The target is an arginase family protein from Pseudomonadota. Its site combines a largely hydrophobic helical surface with the edge of a beta strand and the loops around it, and the binder is an 87-residue minibinder. Every structure and binding outcome here is predicted, not measured.

Target sequence: MASNSNKTLRLLFPQWQGGNNAPYFFGAQLLSWLAPETNGPVEEVHVAKPDGQPLQVENGIVARSALLEQLAHAQHLIQKHQPDRMVILGGDCLVDLAPFAYLN

Starting binder sequence: QTMLERLKKVFKKNPEKRDKLLENLDEEKKEEVLKDLAEIITKILKRIKEVEEKEPKEKKIEIYKFSLVVNGEDVHLNVFILIPPKN

Predicted complex (target, then binder):
Amino acid sequence: MASNSNKTLRLLFPQWQGGNNAPYFFGAQLLSWLAPETNGPVEEVHVAKPDGQPLQVENGIVARSALLEQLAHAQHLIQKHQPDRMVILGGDCLVDLAPFAYLN
Amino acid sequence: QTMLERLKKVFKKNPEKRDKLLENLDEEKKEEVLKDLAEIITKILKRIKEVEEKEPKEKKIEIYKFSLVVNGEDVHLNVFILIPPKN
């Protein structure tokens, strides 16, 4: 039935570095563990777990390299699935950048 | 299984997070915290299921941000739902 109008990508994106706020990671993981089963695609953006160490500042941007790598990974996953809509289990507020760019 | 029971199982597999969140709470307070958290999670997951199972009627962006402080620790439950216009 209407599969091309109902393709929802569920994206686990436990990014915490954009807000420099480690608890964003655990919250995203918790939602991912408890989320209902779905017939749609489910992907995870690879995000390093908080380890208690301060984030590095790179060219004036906190955790620049990690954020760029995670953004690129998210873009790849979105393009791979070509979804009609997305549900993002995040994360800091920067997790919507790649999805927003894709939708526009 | 209730969301409370499922949440307890998840914390059983992740004892360091459970212990930090519930440290020095008596059993009654622990149960209250877990019930509150389970209630919030249930609402969020119900909306996720609706989006994944139903056709969207209109373009929208929905953001759910729930934050609570448990025993000095922040818990953030953030969900971003993006429904683009149809081509």
């Amino acid at each position: 039935m209407a599969s091309n109008s109902n393709k929802t990508l569920r994206l686990l994106f436990p990014q915490w570095q954009g807000g420099n706020n480690a608890p964003y990671f655990f919250g995203a993981q918790l939602l991912s563990w408890l989320a209902p089963e779905t017939n749609g695609p489910v992907e995870e953006v690879h995000v390093a777990k908080p380890d208690g160490q301060p984030l590095q500042v790179e060219n004036g941007i906190v955790a620049r390299s990690a954020l760029l790598e995670q953004l690129a990974h998210a873009q790849h996953l979105i393009q791979k699935h070509q979804p009609d809509r997305m549900v993002i289990l995040g994360g800091d507020c920067l997790v919507d950048l790649a999805p927003f760019a894709y939708l526009n | 299984q209730t969301m409370l029971e499922r949440l307890k199982k998840v914390f059983k597999k992740n004892p360091e997070k459970r212990d930090k969140l519930l440290e020095n709470l008596d059993e009654e307070k622990k149960e209250e915290v877990l019930k509150d958290l389970a209630e919030i999670i249930t609402k969020i997951l119900k909306r996720i299921k609706e989006v994944e199972e139903k056709e969207p009627k209109e373009k929208k962006i929905e953001i759910y941000k729930f934050s609570l402080v448990v025993n000095g620790e922040d818990v953030h439950l953030n969900v971003f739902i993006l429904i683009p216009p149809k081509n």

The binder's helices lie against target Phe26, Leu30, Trp33 and Leu34, while its second strand pairs with the target backbone at Met86, Ile88 and Gly90. Each variant is built on and compared with the current lead, initially the starting design. Swapped residues are always the binder's.

We begin with p.Ile48Gln, in the third helix, where isoleucine rests on target Val87. All told, the variant is predicted to bind more weakly and is dropped. Glutamine still reaches Val87, but binder Val51 loses that contact and binder Glu52 leaves target Thr8. A polar amide probably suits this hydrophobic spot poorly.

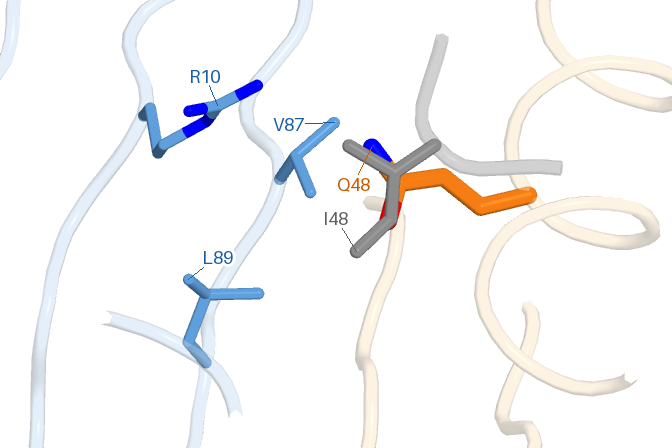
The p.Ile48Gln swap, old side chain in gray and new in orange, with target Arg10, Val87 and Leu89 in blue. Dashes in these pictures mark polar contacts in a single prediction; the text counts only contacts that most of the models share.

In the second helix, p.Leu21Phe replaces a leucine that leans on target Phe26. Introducing it leaves predicted binding about the same, so the lead stands. The new ring makes no lasting target contact, which suggests that the leucine's contribution is modest.

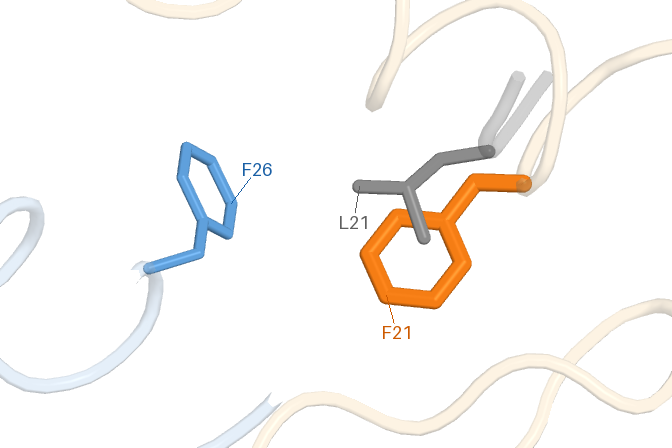
The p.Leu21Phe swap with target Phe26.

The p.Ile48Val swap returns to the isoleucine on target Val87. With it introduced, predicted affinity rises, and this becomes the current lead. Valine keeps the contact, and binder Leu45 now also reaches target Leu31. Taken with the glutamine result, this suggests a preference for a compact hydrophobic side chain, which may let the helix settle closer.

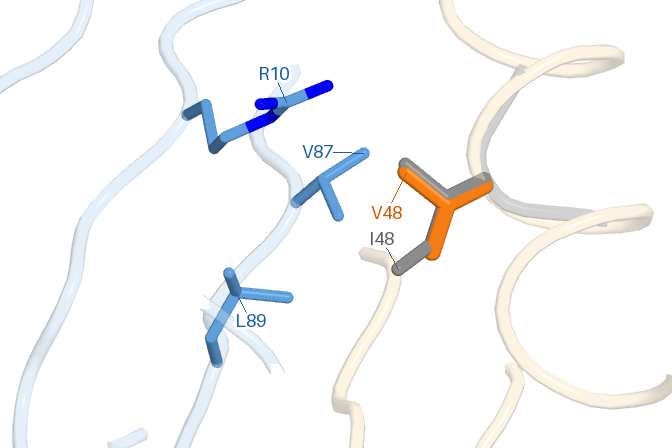
The p.Ile48Val swap with target Arg10, Val87 and Leu89.

In p.Val51Met/p.Lys54Asn, the valine sits on target Val87, and the loop lysine shares a backbone hydrogen bond with target Arg85. Here modelled binding worsens, and neither swap is kept. Methionine stays on Val87, but asparagine only grazes Arg85. The missing hydrogen bond could explain this, as could the longer methionine.

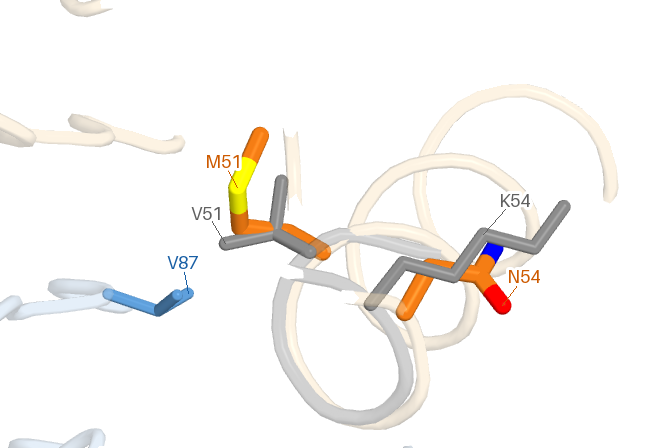
The p.Val51Met/p.Lys54Asn variant with target Val87.

Next, p.Leu45Asn/p.Pro84Phe changes a third-helix leucine touching target Leu31, Leu34 and Ala35, and a loop proline against target Asp84, Arg85 and Leu103. As a result, predicted affinity increases, and both swaps join the lead. Asn45 hydrogen-bonds to the target's Leu34 backbone and lies against Ala35 and Pro36. Phe84 keeps Leu103 and adds a backbone hydrogen bond to target Asp84. Unlike proline, it has an amide hydrogen to donate, so it may extend the strand pairing. Either swap could be responsible.

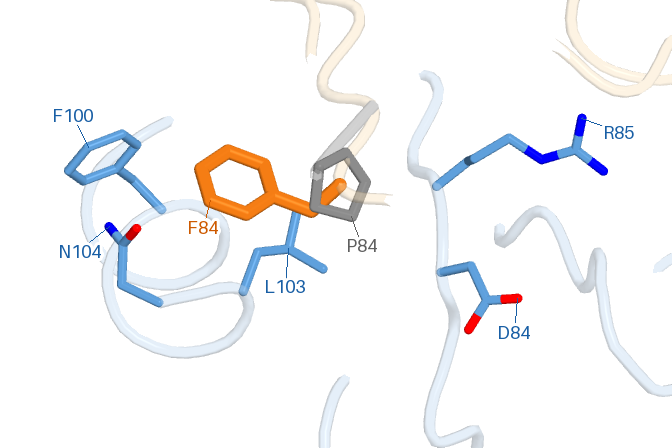
The p.Pro84Phe swap with target Asp84, Arg85, Phe100, Leu103 and Asn104.

The p.Ile83Asp swap changes a second-strand residue lying along target Arg85. Overall, this variant is expected to bind no differently and is not retained. Aspartate forms a salt bridge with the arginine, while binder Phe80 and Leu82 lose target Cys93 and Pro99, respectively. Those losses, or the cost of stripping water from the charges, may cancel the benefit.

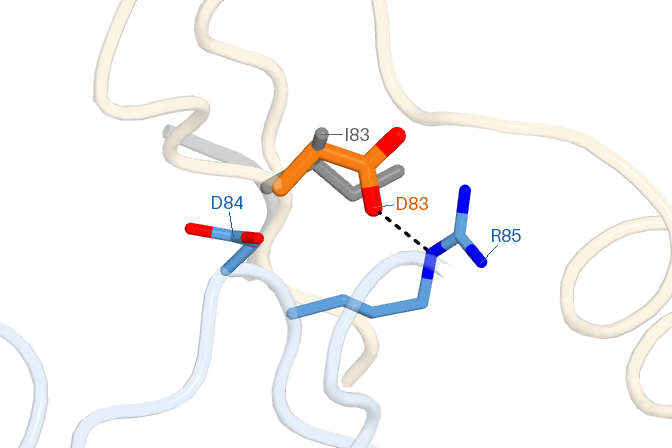
The p.Ile83Asp swap with target Asp84 and Arg85.

On the same strand, p.Ile81Leu replaces a residue that only brushes target Met86 and Val87. Introducing it leaves computed binding intact, and the lead is unchanged. Leucine settles onto Val87, but the position seems indifferent to which of these similar hydrophobic side chains it holds.

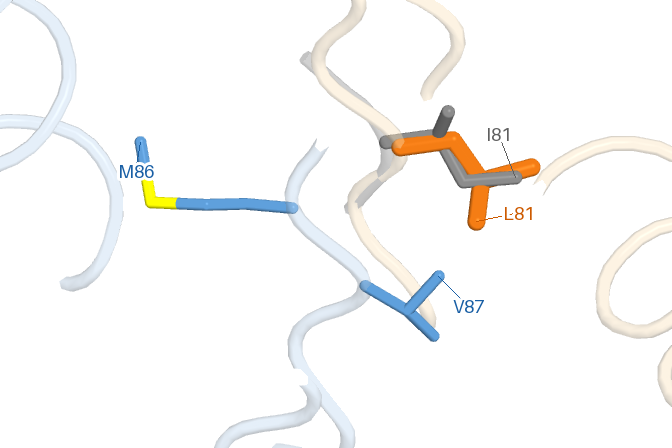
The p.Ile81Leu swap with target Met86 and Val87.

In p.Lys17Glu/p.Phe80His, the second-helix lysine touches target Phe26. The strand phenylalanine pairs with the target's Ile88 backbone and contacts Ile88, Cys93 and Val95. With both swaps in place, predicted affinity rises, making this the current lead. Glu17 keeps Phe26, adds target Trp33 and forms a salt bridge with target Lys49, although binder Lys20 now sits near that same positive charge. His80 gives up Cys93 but preserves the rest and hydrogen-bonds to target Asp96. Each swap supplies a polar partner for a charged target group, so either or both may help.

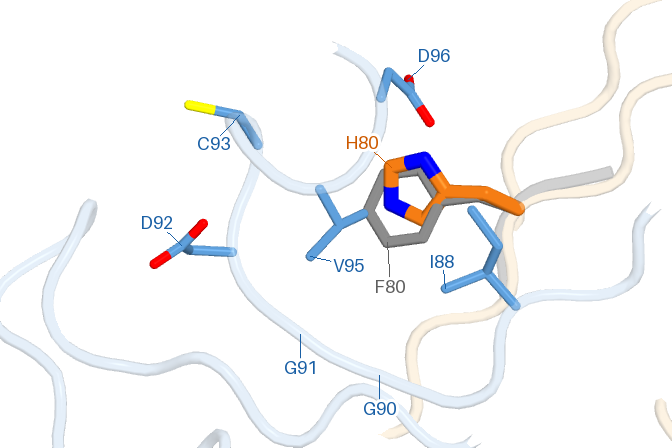
The p.Phe80His swap with target Ile88, Cys93, Val95, Asp96 and the Gly90 to Asp92 loop.

With p.Leu77Ile, the change falls on a second-strand leucine lying against target Gly27 and Leu31. Predicted binding worsens, so leucine stays. Isoleucine holds Leu31 but loses Gly27. Glycine leaves a hollow on a helix surface, and leucine, branching farther from its backbone, probably fills it better.

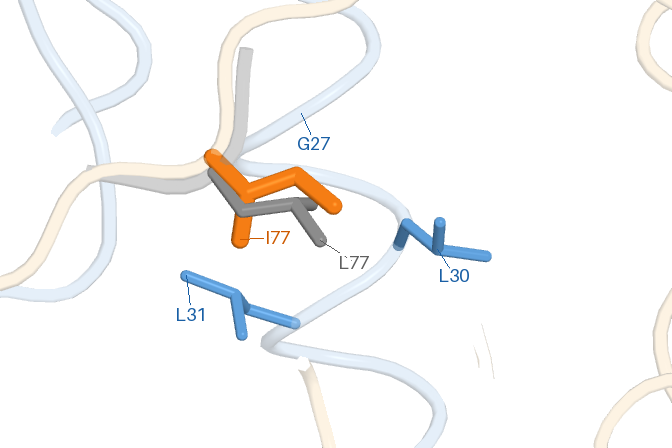
The p.Leu77Ile swap with target Gly27, Leu30 and Leu31.

The pair p.Arg6Leu/p.Ile41Pro alters a first-helix arginine that touches target Leu34 and hydrogen-bonds to its backbone, and a third-helix isoleucine on target Leu30 and Leu34. As a result, modelled affinity decreases sharply, and the pair is rejected. Both new residues touch Leu34, but the hydrogen bond and position 41's contact with Leu30 disappear, as does the salt bridge from binder Glu17. Leucine cannot replace arginine's polar end, and proline may distort the helix; their shares cannot be separated.

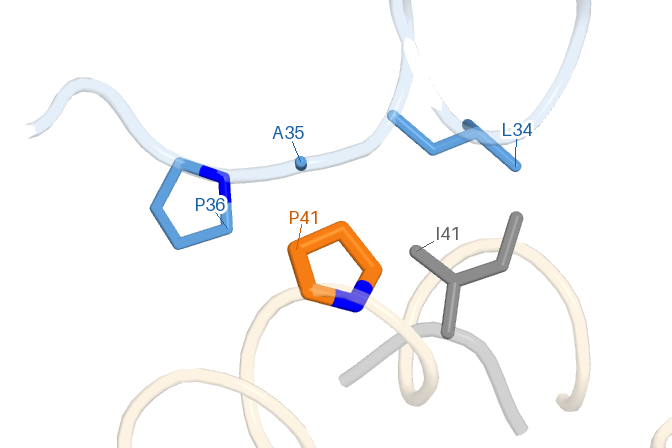
The p.Ile41Pro swap, with the old binder laid onto the new pose, beside target Leu34, Ala35 and Pro36.

At p.Val75Met, the original second-strand valine contacts target Phe26. All told, the variant is predicted to bind more weakly and is set aside. Methionine keeps Phe26, but binder Arg6 loses its hydrogen bond and binder Glu17 its salt bridge. The longer side chain may nudge the binder's helices out of position.

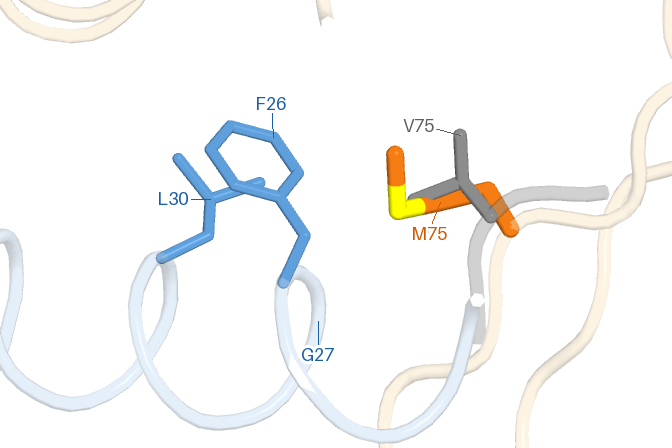
The p.Val75Met swap with target Phe26, Gly27 and Leu30.

In p.Asn45Phe/p.Asn78Trp, Asn45 hydrogen-bonds to the target's Leu34 backbone and touches Pro36, while Asn78 pairs with target Gly90 and hydrogen-bonds to the Gly91 backbone. Introducing the swaps lowers predicted binding, so both asparagines remain. Phe45 spreads over target Leu31, Leu34, Ala35 and Pro36. Trp78 reaches target Tyr24, Asp92 and Cys93 and retains the Gly90 pairing. The bonds to Leu34 and Gly91 are gone, however, and the broader packing apparently does not compensate.

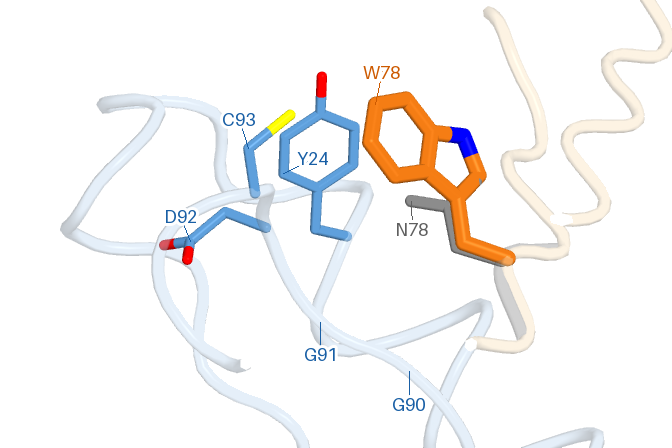
The p.Asn78Trp swap with target Tyr24, Gly90, Gly91, Asp92 and Cys93.

The p.Asn14Thr swap lies in the loop after the first helix, where asparagine rests on target Trp33. With it introduced, computed affinity falls, and the lead stands. Threonine keeps Trp33 and adds target Phe26, so the contacts do not explain the loss. Asparagine may better suit the loop's shape.

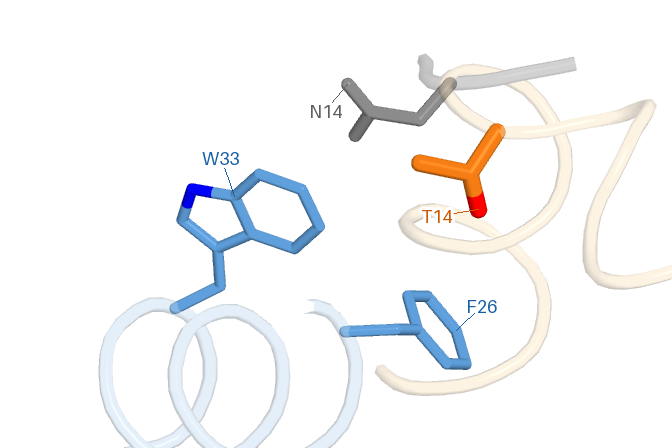
The p.Asn14Thr swap with target Phe26 and Trp33.

That asparagine on target Trp33 changes again in p.Asn14Ser/p.Glu52Asp, along with a third-helix glutamate that touches target Thr8 and forms a salt bridge with target Arg10. Predicted binding worsens, and neither is adopted. Asp52 keeps the bridge and hydrogen-bonds to target Thr8 and Thr38. Ser14 scarcely meets Trp33, and binder Arg6 and Glu17 lose their polar links. The threonine result makes position 14 a suspect, without clearing the aspartate.

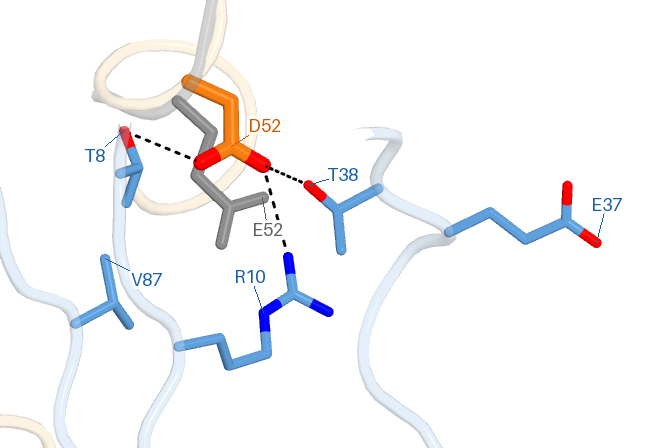
The p.Glu52Asp swap with target Thr8, Arg10, Glu37, Thr38 and Val87.

In p.Leu77Ile/p.Pro85Lys, the leucine on target Gly27 and Leu31 is swapped together with a loop proline that skims target Asp84. As a result, expected affinity decreases steeply, and the variant is discarded. Ile77 again loses Gly27, while Lys85 hardly engages Asp84. The drop exceeds that for p.Leu77Ile alone, which implicates the proline swap. Contacts do not show why, though proline may steady the loop.

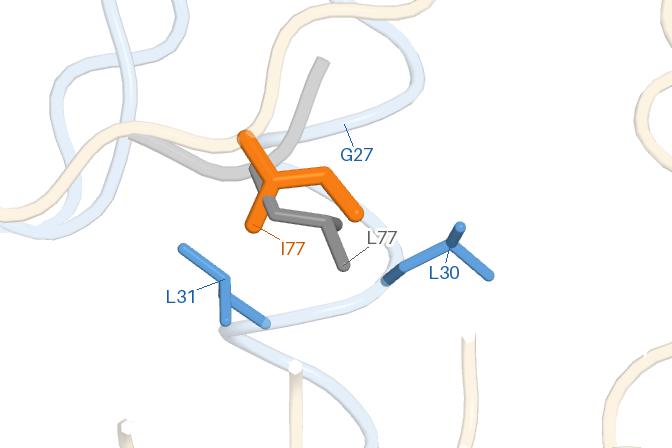
The p.Leu77Ile swap with target Gly27, Leu30 and Leu31.

The p.Leu7Arg/p.His76Tyr variant changes a first-helix leucine on target Leu34 and a strand histidine that hydrogen-bonds to target Asn21 and contacts Pro23 and Tyr24. Altogether, it is predicted to bind far more weakly and goes no further. Tyr76 retains the packing without the hydrogen bond. Arg7 finds no stable target contact, and binder Met3 and Arg6 also leave Leu34. A charge in this hydrophobic patch may dislodge the helix, though the tyrosine could contribute too.

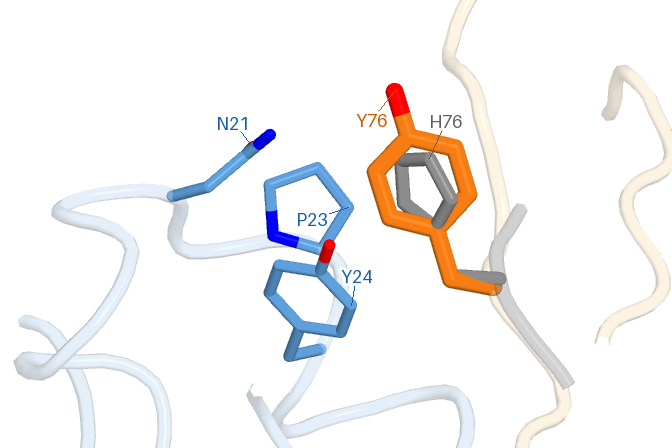
The p.His76Tyr swap with target Asn21, Pro23 and Tyr24.

In p.Glu55Asp/p.Phe84Leu, the loop glutamate hydrogen-bonds to target Ser5, and the phenylalanine pairs with the target's Asp84 backbone and touches Leu103. Introducing these swaps greatly lowers modelled binding, so the lead keeps both residues. Asp55 trades Ser5 for a salt bridge with target Arg85, and binder Val51 loses its backbone hydrogen bond to that arginine. Leu84 preserves the old contacts and adds target Met86. A rearranged loop or the missing aromatic ring could be responsible, but the contacts do not readily explain so large a drop.

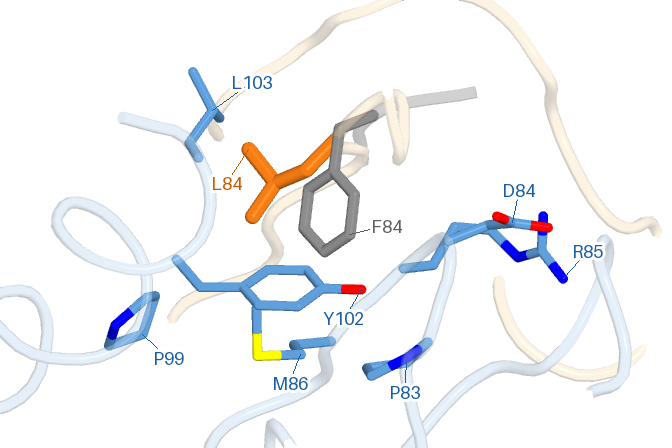
The p.Phe84Leu swap with target Pro83, Asp84, Arg85, Met86, Pro99, Tyr102 and Leu103.

The p.Glu53Asp/p.Lys86Glu swaps involve a third-helix glutamate and a loop lysine that only graze target Arg85 and Gln82, respectively. With them introduced, predicted affinity holds steady, and the lead stays. Neither new residue makes a persistent target contact, consistent with peripheral positions that tolerate change.

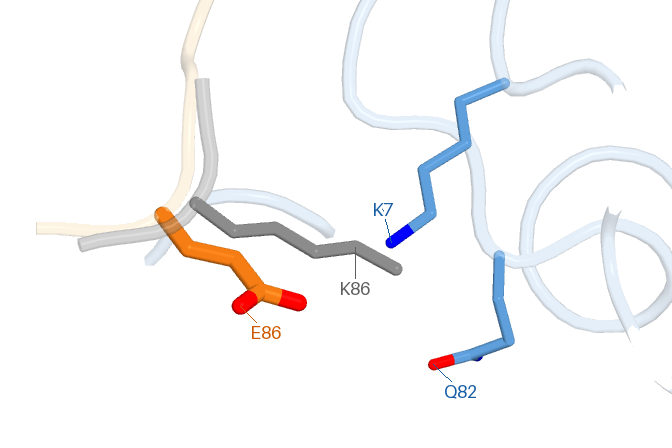
The p.Lys86Glu swap with target Lys7 and Gln82.

The best design overall carries p.Lys17Glu/p.Leu45Asn/p.Ile48Val/p.Phe80His/p.Pro84Phe. It is predicted to bind far better than the starting design, with a confidently modelled interface.

Final binder sequence: QTMLERLKKVFKKNPEERDKLLENLDEEKKEEVLKDLAEIITKINKRVKEVEEKEPKEKKIEIYKFSLVVNGEDVHLNVHILIFPKN

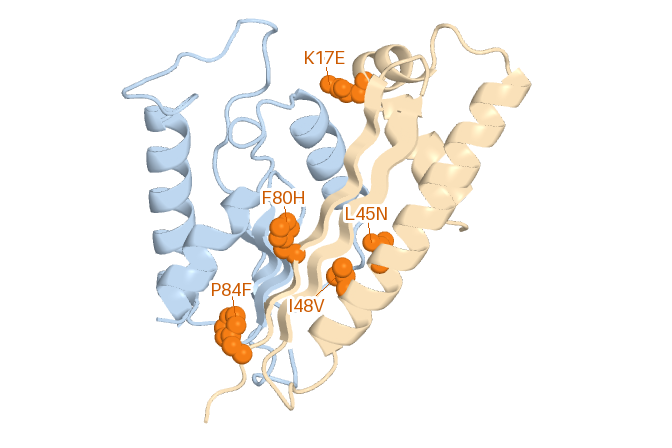
The final complex, target in pale blue and binder in pale orange, with side chains that differ from the start as orange spheres.

For this target, the predictions favor hydrophobic cover of its helical surface, bordered by well-placed polar groups. Binder Leu7 and Ile41 cover target Leu34, with Ile41 also on Leu30. Single swaps support leucine at binder position 77 against target Gly27, compact valines at 48 and 75 against target Val87 and Phe26, and asparagine at 14 beside target Trp33.

The favored design also pairs binder residues 78, 80, 82 and 84 with the target backbone, placing Phe84 against target Leu103. Around this, binder Arg6, Asn45 and Asn78 hydrogen-bond to the target's main chain, while binder Glu17, Glu52, His76 and His80 meet target Lys49, Arg10, Asn21 and Asp96, respectively. Support for these choices comes from paired swaps or the modelled structure, so their individual worth is less certain.

The predictions argue against a polar side chain at binder position 48, extra length at 75, beta branching at 77 and lysine in place of Pro85. More tentatively, they disfavor charge at 7, proline at 41 and trading hydrogen-bonding asparagines for bulky rings. Positions 21, 53, 81, 83 and 86 tolerate the swaps tried, and an added contact or salt bridge does not by itself ensure better predicted binding.